Side chains at the interface of a minibinder and an Lrp/AsnC regulator

The target is an archaeal transcriptional regulator of the Lrp/AsnC family, or possibly one domain of it. Its binding site spans a group of β-strands and an adjoining loop.

Target sequence: MKVFFLIKTETGKMEEVCERLEKLKEITSTCMTYGRWDVVAEGEFKNLDAINRFLEKDMIKVTGINRSNTLIEAQ

Starting binder, 71 residues: MKIELKYLFPFKNDGGKYIFVLLTIDGEEYPFIIEFKNGKKIIYAEDPEQASYAKLAIKILEKSKYLKFIL

Predicted complex (target, then binder):
């Protein structure tokens, strides 16, 4: 299932966060944005449990992330 | 009910076309991503129950001709 993460980074960490996220196998792409979030990351996951494990074990290790919002298909 | 499009940010990713939308409804903010694929619109939201809000934003954008400009 395709998932988007809206990420707010620490000041000056946007490029570093993008580079680290792109190294994670579940992350297919990143895009820098502006406003309340700094990065939009696209990922691919089997189910909701896989997303939760990724957030708890892999994304948490990426330094420079202040918060993230997870967007799932709502159709 | 006051509905406003606070943000619109079109982006492309792996050949896909997307719009990030921040919608406000009575001061509450709701983030969405809308994917345009094969003539269809796919909505991504924090909560699937918020899909109706994103559909409202799409109708506003269609009336404004904004989608013709970015697609």
């Amino acid at each position: 299932m395709k998932v988007f993460f809206l990420i707010k980074t620490e000041t000056g960490k946007m490029e570093e966060v993008c580079e680290r996220l792109e190294k994670l196998k579940e992350i297919t792409s990143t895009c820098m944005t502006y406003g309340r979030w700094d990065v939009v990351a696209e990922g691919e996951f089997k189910n909701l449990d896989a997303i939760n494990r990724f957030l708890e074990k892999d994304m948490i290790k990426v330094t420079g992330i202040n918060r993230s919002n997870t967007l799932i298909e709502a159709q | 009910m006051k509905i406003e499009l606070k943000y619109l940010f079109p982006f492309k990713n792996d050949g896909g076309k997307y719009i990030f939308v921040l919608l406000t409804i009575d001061g509450e903010e709701y983030p969405f991503i809308i994917e345009f694929k094969n003539g269809k619109k796919i909505i991504y939201a924090e909560d699937p129950e918020q899909a109706s809000y994103a559909k409202l934003a799409i109708k506003i954008l269609e009336k404004s001709k904004y989608l013709k400009f970015i697609l």

All structures and binding outcomes here are predicted from modeled complexes, not measured. Each round alters the best binder so far, called the reference.

Round 1 makes two replacements, E to W at position 29 and E to V at position 46. Binder E29, on strand 3, forms a salt bridge with target R36, while loop residue E46 hydrogen-bonds to target N69 and rests on L71. Predicted recognition is poorer than in the reference. W29 lies against target R36 and V46 only grazes T70 and L71, which probably cannot repay the lost polar interactions.

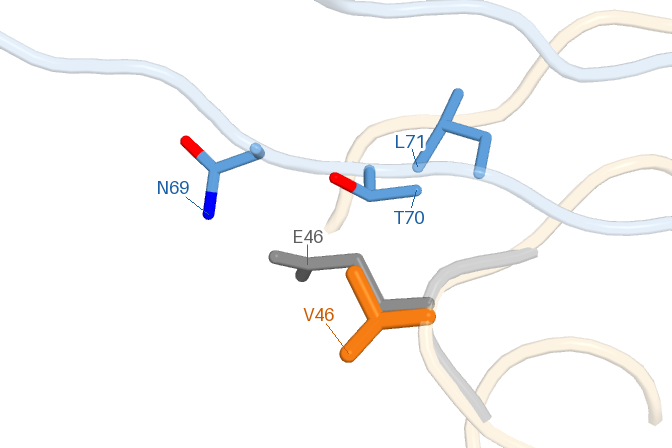
E to V at position 46 beside target N69, T70 and L71, with the old side chain gray, the new one orange and target residues blue. Throughout, dashed lines are the polar contacts of just the one model drawn; a bond that most other predictions lack is treated as absent in the text.

Round 2 tries I to S at position 33 and Y to L at position 44. Both original residues touch target F4 and L71, and Y44, on strand 4, also reaches K2, I72 and E73. In silico, affinity declines sharply. The complex cannot be placed reliably, perhaps because too much hydrophobic cover is gone.

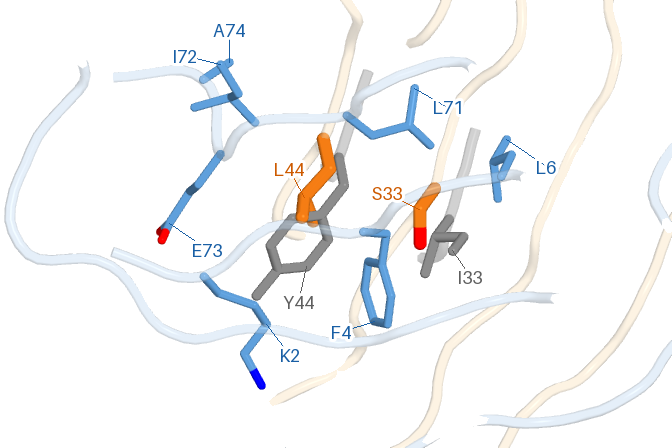
I to S at position 33 and Y to L at position 44, near target F4 and L71.

Round 3 pairs Y to L at position 44 with F to D at position 20, where the strand 2 phenylalanine meets target L6 and W37. The binding outlook is strongly negative, again without a dependable pose. Burying a carboxylate is probably costly, though the replacement shared with round 2 could explain both results.

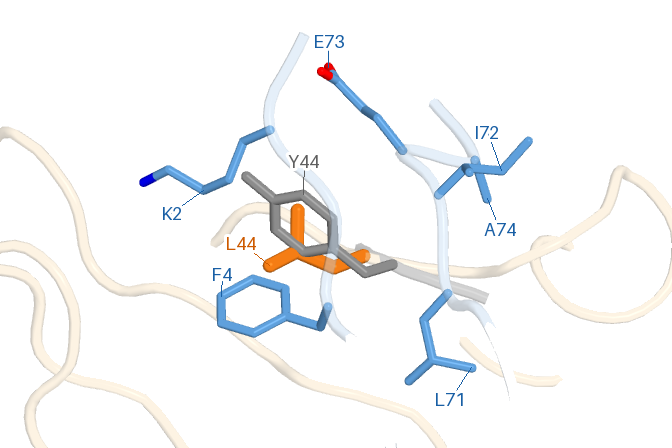
Y to L at position 44, overlaid on the reference pose near target K2, F4 and L71.

Round 4 changes F to M at position 11 and I to Y at position 33. Binder F11, on strand 1, contacts target C31 and V40, and I33 contacts target F4 and L71. With these replacements, predicted affinity falls. M11 merely brushes target C31, Y33 trades L71 for V40, and hydrogen bonds to target S29 and Y34 disappear. The redistributed bulk may unseat strand 1.

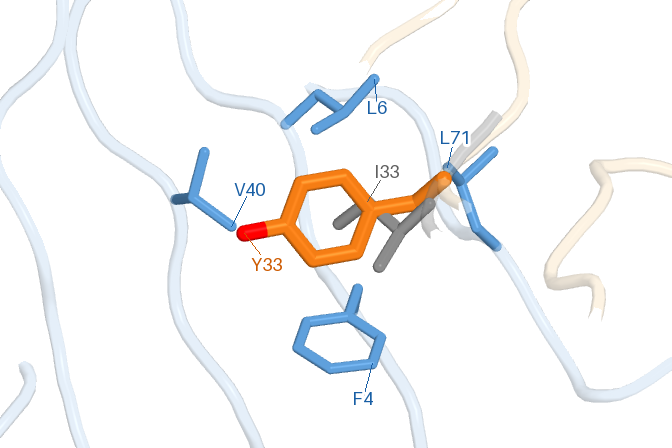
I to Y at position 33 among target F4, L6, V40 and L71.

Round 5 tries Y to E at position 7 and D to M at position 14. Binder Y7 lies on target Y34 and G35, hydrogen-bonding to the Y34 backbone, while loop residue D14 sits near the like-charged target E42. Modeled recognition improves, and this variant becomes the reference. E7 leans on target R36 and bonds to its backbone, and M14 touches target S29. Relieved repulsion and an acid beside arginine could each outweigh some lost packing on target W37.

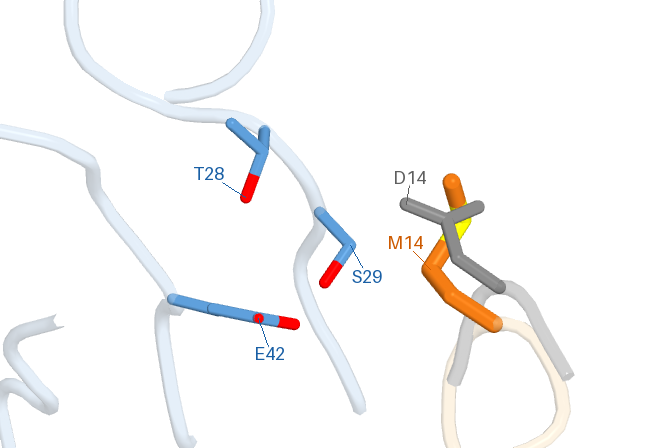
D to M at position 14 near target T28, S29 and E42.

Round 6 changes I to L at position 43 and A to D at position 45, strand 4 residues whose backbones pair with target A74 and I72. Computed affinity declines relative to the reference. The pairing survives, but helix residues P48 and A51 lose contact with target I72 and A74, respectively. A charge beside this nonpolar patch may displace the binder helix.

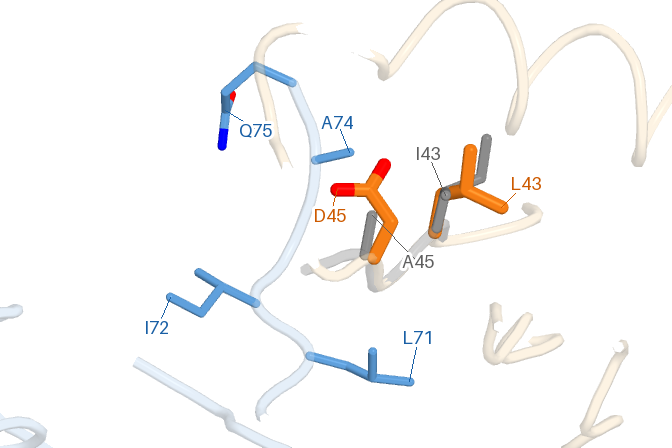
I to L at position 43 and A to D at position 45, along target I72 and A74.

Round 7 tries F to H at position 9 and F to L at position 20. In the reference, F9 touches target T33, and F20 touches target L6 and W37. The binding outlook is likely positive, and both replacements are carried forward. H9 rests on target Y34 and hydrogen-bonds to its backbone, a bond phenylalanine's ring cannot make. L20 keeps the old contacts, and its smaller size may help binder L22 settle onto target R36 and W37.

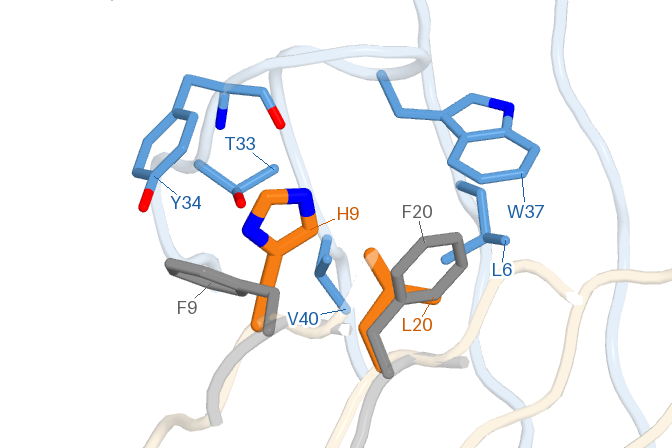
F to H at position 9 and F to L at position 20, near target L6, Y34 and W37.

Round 8 changes N to Q at position 13 and I to V at position 33. Binder N13 hydrogen-bonds to target S29 and E42, and I33 covers target F4 and L71. With this pair in the binder, predicted affinity holds, and the reference stays. Q13 swaps the bond to target E42 for one to the V40 backbone, and V33 keeps both partners, so the chemistry seems roughly equivalent.

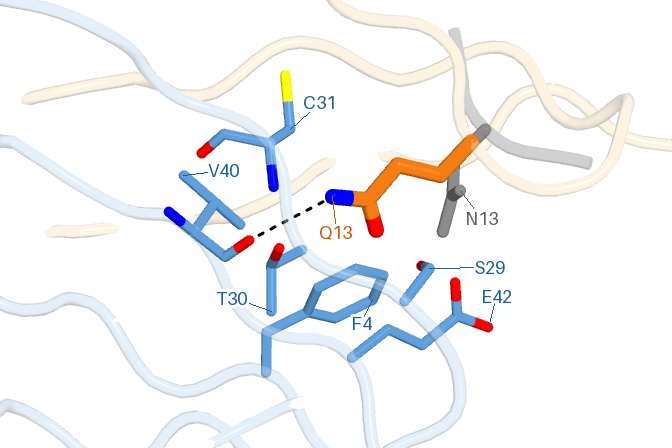
N to Q at position 13 near target S29, C31, V40 and E42.

Round 9 tries K to E at position 12, which has no steady target contact, and N to A at position 13, the partner of target S29 and E42. Predicted recognition equals that of the reference, which is retained. E12 remains unengaged and A13 makes only faint contact, suggesting that the asparagine's hydrogen bonds add little.

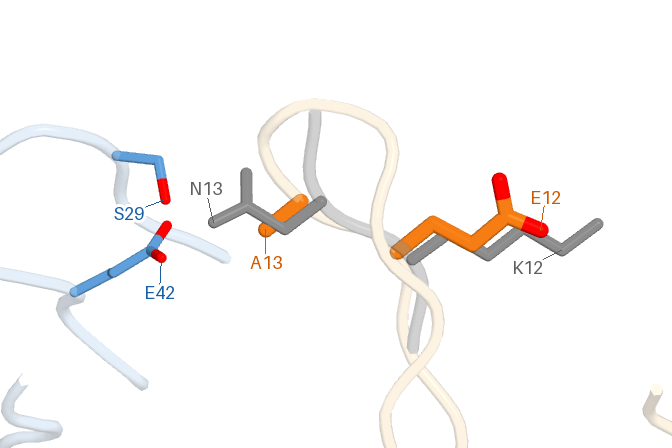
K to E at position 12 and N to A at position 13, with target S29 and E42.

Round 10 changes L to Y at position 20, facing target L6 and W37, and A to I at position 45, paired with target I72. In silico, affinity declines steeply. Y20 adds a hydrogen bond to target W37 and the backbone pairing persists, but binder L22 and P31 leave W37, and E46 leaves target L71. Added bulk probably pushes these neighbors away.

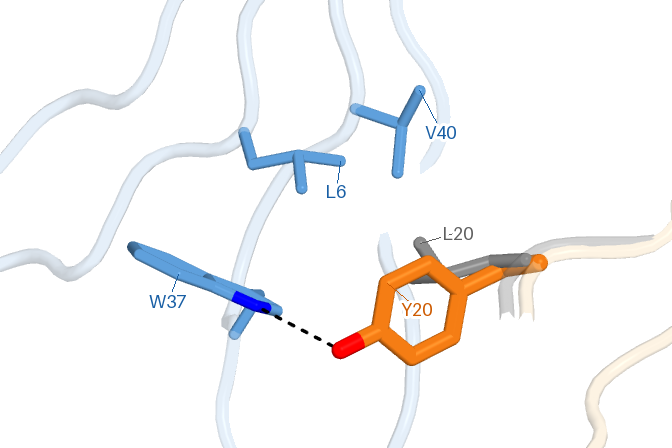
L to Y at position 20 beside target L6, W37 and V40.

Round 11 tries E to Y at position 7 and P to H at position 48. Binder E7 lies along target G35 and R36, bonding to the R36 backbone, and P48 sits on target I72 and A74. The outlook for binding is very unfavorable. Y7 keeps only packing on target R36, H48 scarcely reaches A74, and binder H9 shifts its bond from target Y34 to T33. Two separate anchors appear to loosen.

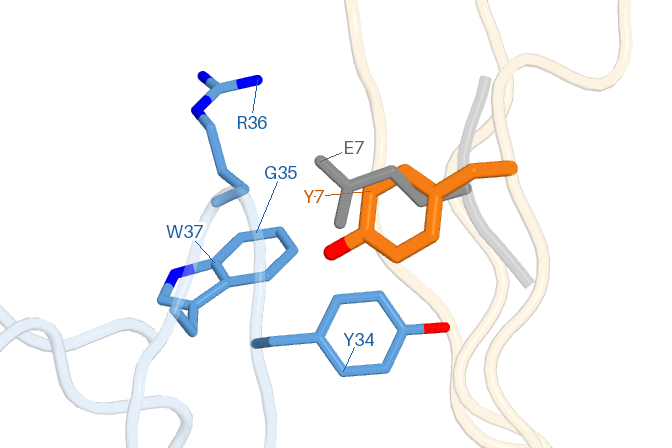
E to Y at position 7 beside target Y34, G35, R36 and W37.

Round 12 changes P to G at position 31, against target L6 and W37, and E to W at position 46, against target N69 and L71. When these enter the binder, expected affinity falls. G31 makes little contact, W46 moves to target T70, and binder P48 disengages. Lost packing and the missing bond to target N69 are both plausible causes.

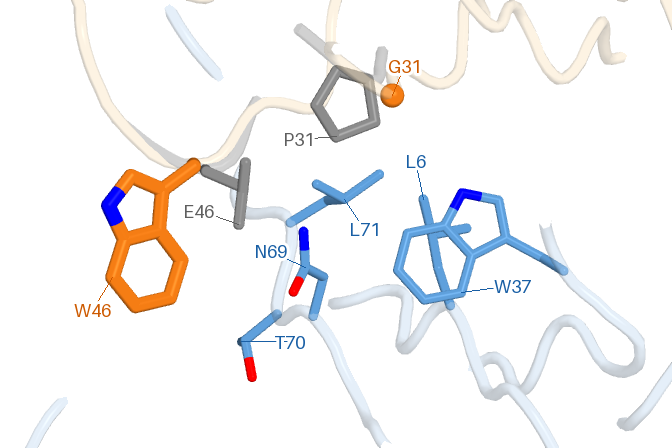
P to G at position 31 and E to W at position 46, near target L6, W37 and N69.

Round 13 revisits those contacts with P to V at position 31 and E to T at position 46. Modeled recognition is poorer than in the reference. V31 preserves the proline's partners, but T46 touches only target L71, and binder L22 slips off target W37. Threonine may be too short to reach target N69 and L71 together.

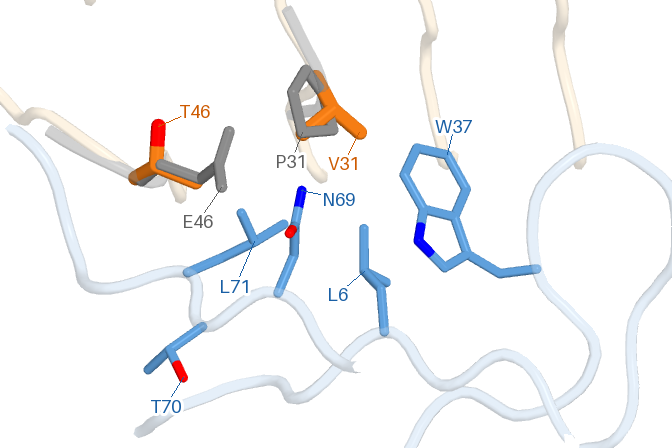
P to V at position 31 and E to T at position 46, near target W37, N69 and L71.

Round 14 combines F to L at position 32, which skims target L71, with E to S at position 46, the partner of target N69 and L71. Computed affinity drops far below the reference. L32 remains marginal, and S46 bonds to target N69 without the glutamate's packing. Binder E7 and L20 also lose packing on the target loop. The local contacts hardly explain so large a drop.

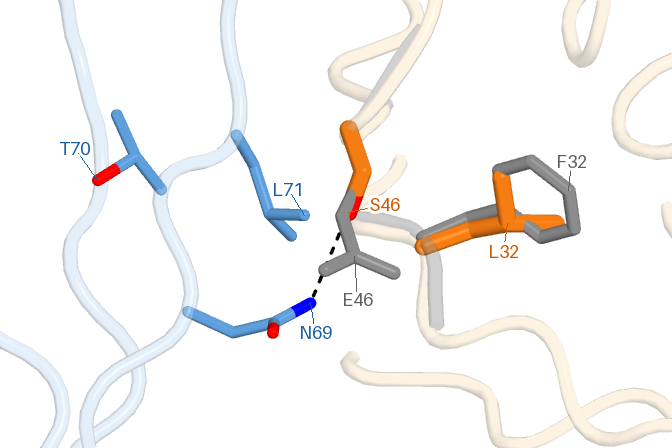
F to L at position 32 and E to S at position 46, beside target N69, T70 and L71.

Round 15 tries E to I at position 7 and H to F at position 9, where the existing residues bond to the backbone of target R36 and Y34. The binding outlook is likely negative. I7 finds no lasting contact, and F9 lies on target C31 and T33. This loop's backbone seems to favor polar partners.

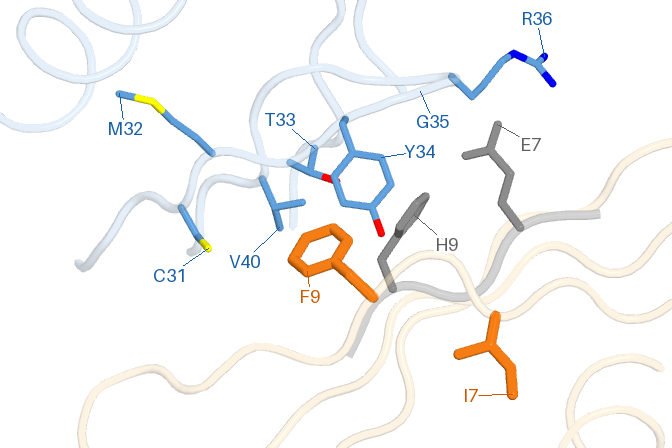
E to I at position 7 and H to F at position 9, along target T33, Y34 and R36.

Round 16 changes L to A at position 22, against target R36 and W37, and K to N at position 55, a helix position glancing off target Q75. With both in place, predicted affinity falls. N55 gains a hydrogen bond to target Q75, but A22 no longer reaches target R36 and binder F11 loses target F4. The lost packing probably matters more.

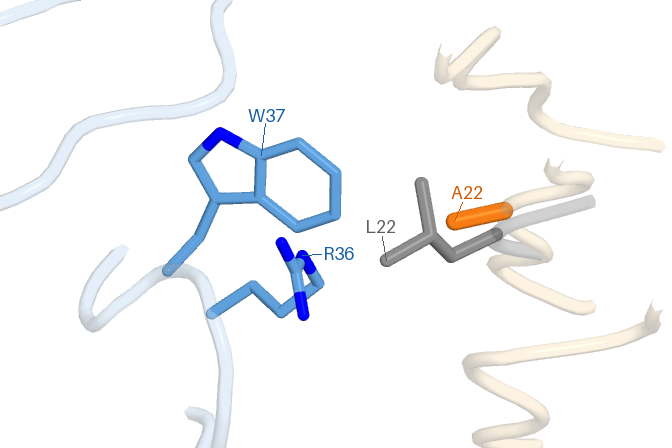
L to A at position 22 beside target R36 and W37.

Round 17 tries L to M at position 20, on target L6 and W37, and A to G at position 45, paired with target I72. Predicted recognition is poorer than in the reference. Both positions keep their contacts, although binder F11 leaves target F4. The contacts explain little, and the flexibility of methionine or glycine may contribute.

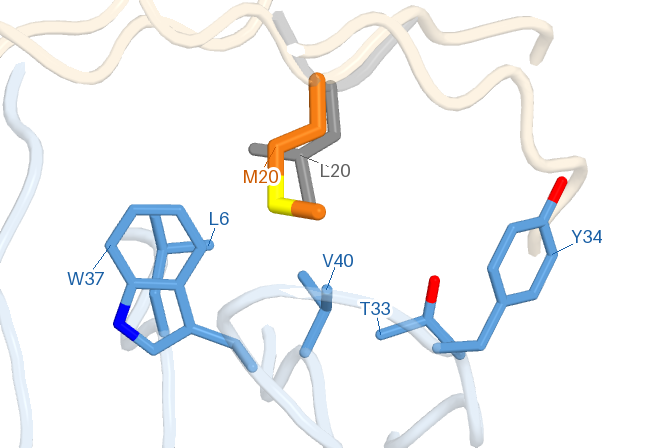
L to M at position 20 among target L6, W37 and V40.

The best design is the round 7 variant, carrying E7, H9, M14 and L20. It is predicted to bind far better than the start, with a confidently modeled interface.

Final sequence: MKIELKELHPFKNMGGKYILVLLTIDGEEYPFIIEFKNGKKIIYAEDPEQASYAKLAIKILEKSKYLKFIL

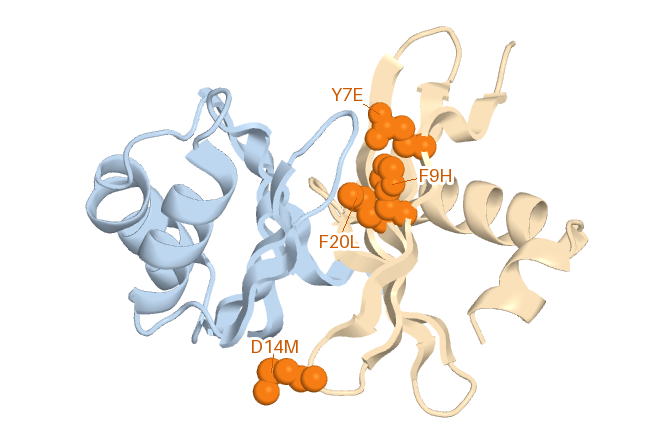
The whole final complex, target pale blue and binder pale orange, with side chains that differ from the start as orange spheres.

The predictions favor a closely fitted hydrophobic center, with binder F11, L20, L22, P31, I33 and Y44 covering target F4, L6, W37, V40 and L71. Around it, they favor polar binder residues: E7 and H9 for the target loop's backbone, and E46 for target N69 and L71. The best design also keeps salt bridges from binder E29 and E35 to target R36 and K2, and backbone pairing through I43 and A45, with P48 packed alongside.

Binder positions 12 and 13 appear tolerant, and valine seems acceptable at 33. The predictions argue against an acid near target E42, charge or extra bulk at positions 20 and 45, shrinking Y44 and replacing E46. Because every replacement is tested in a pair, these preferences for single positions remain inferences.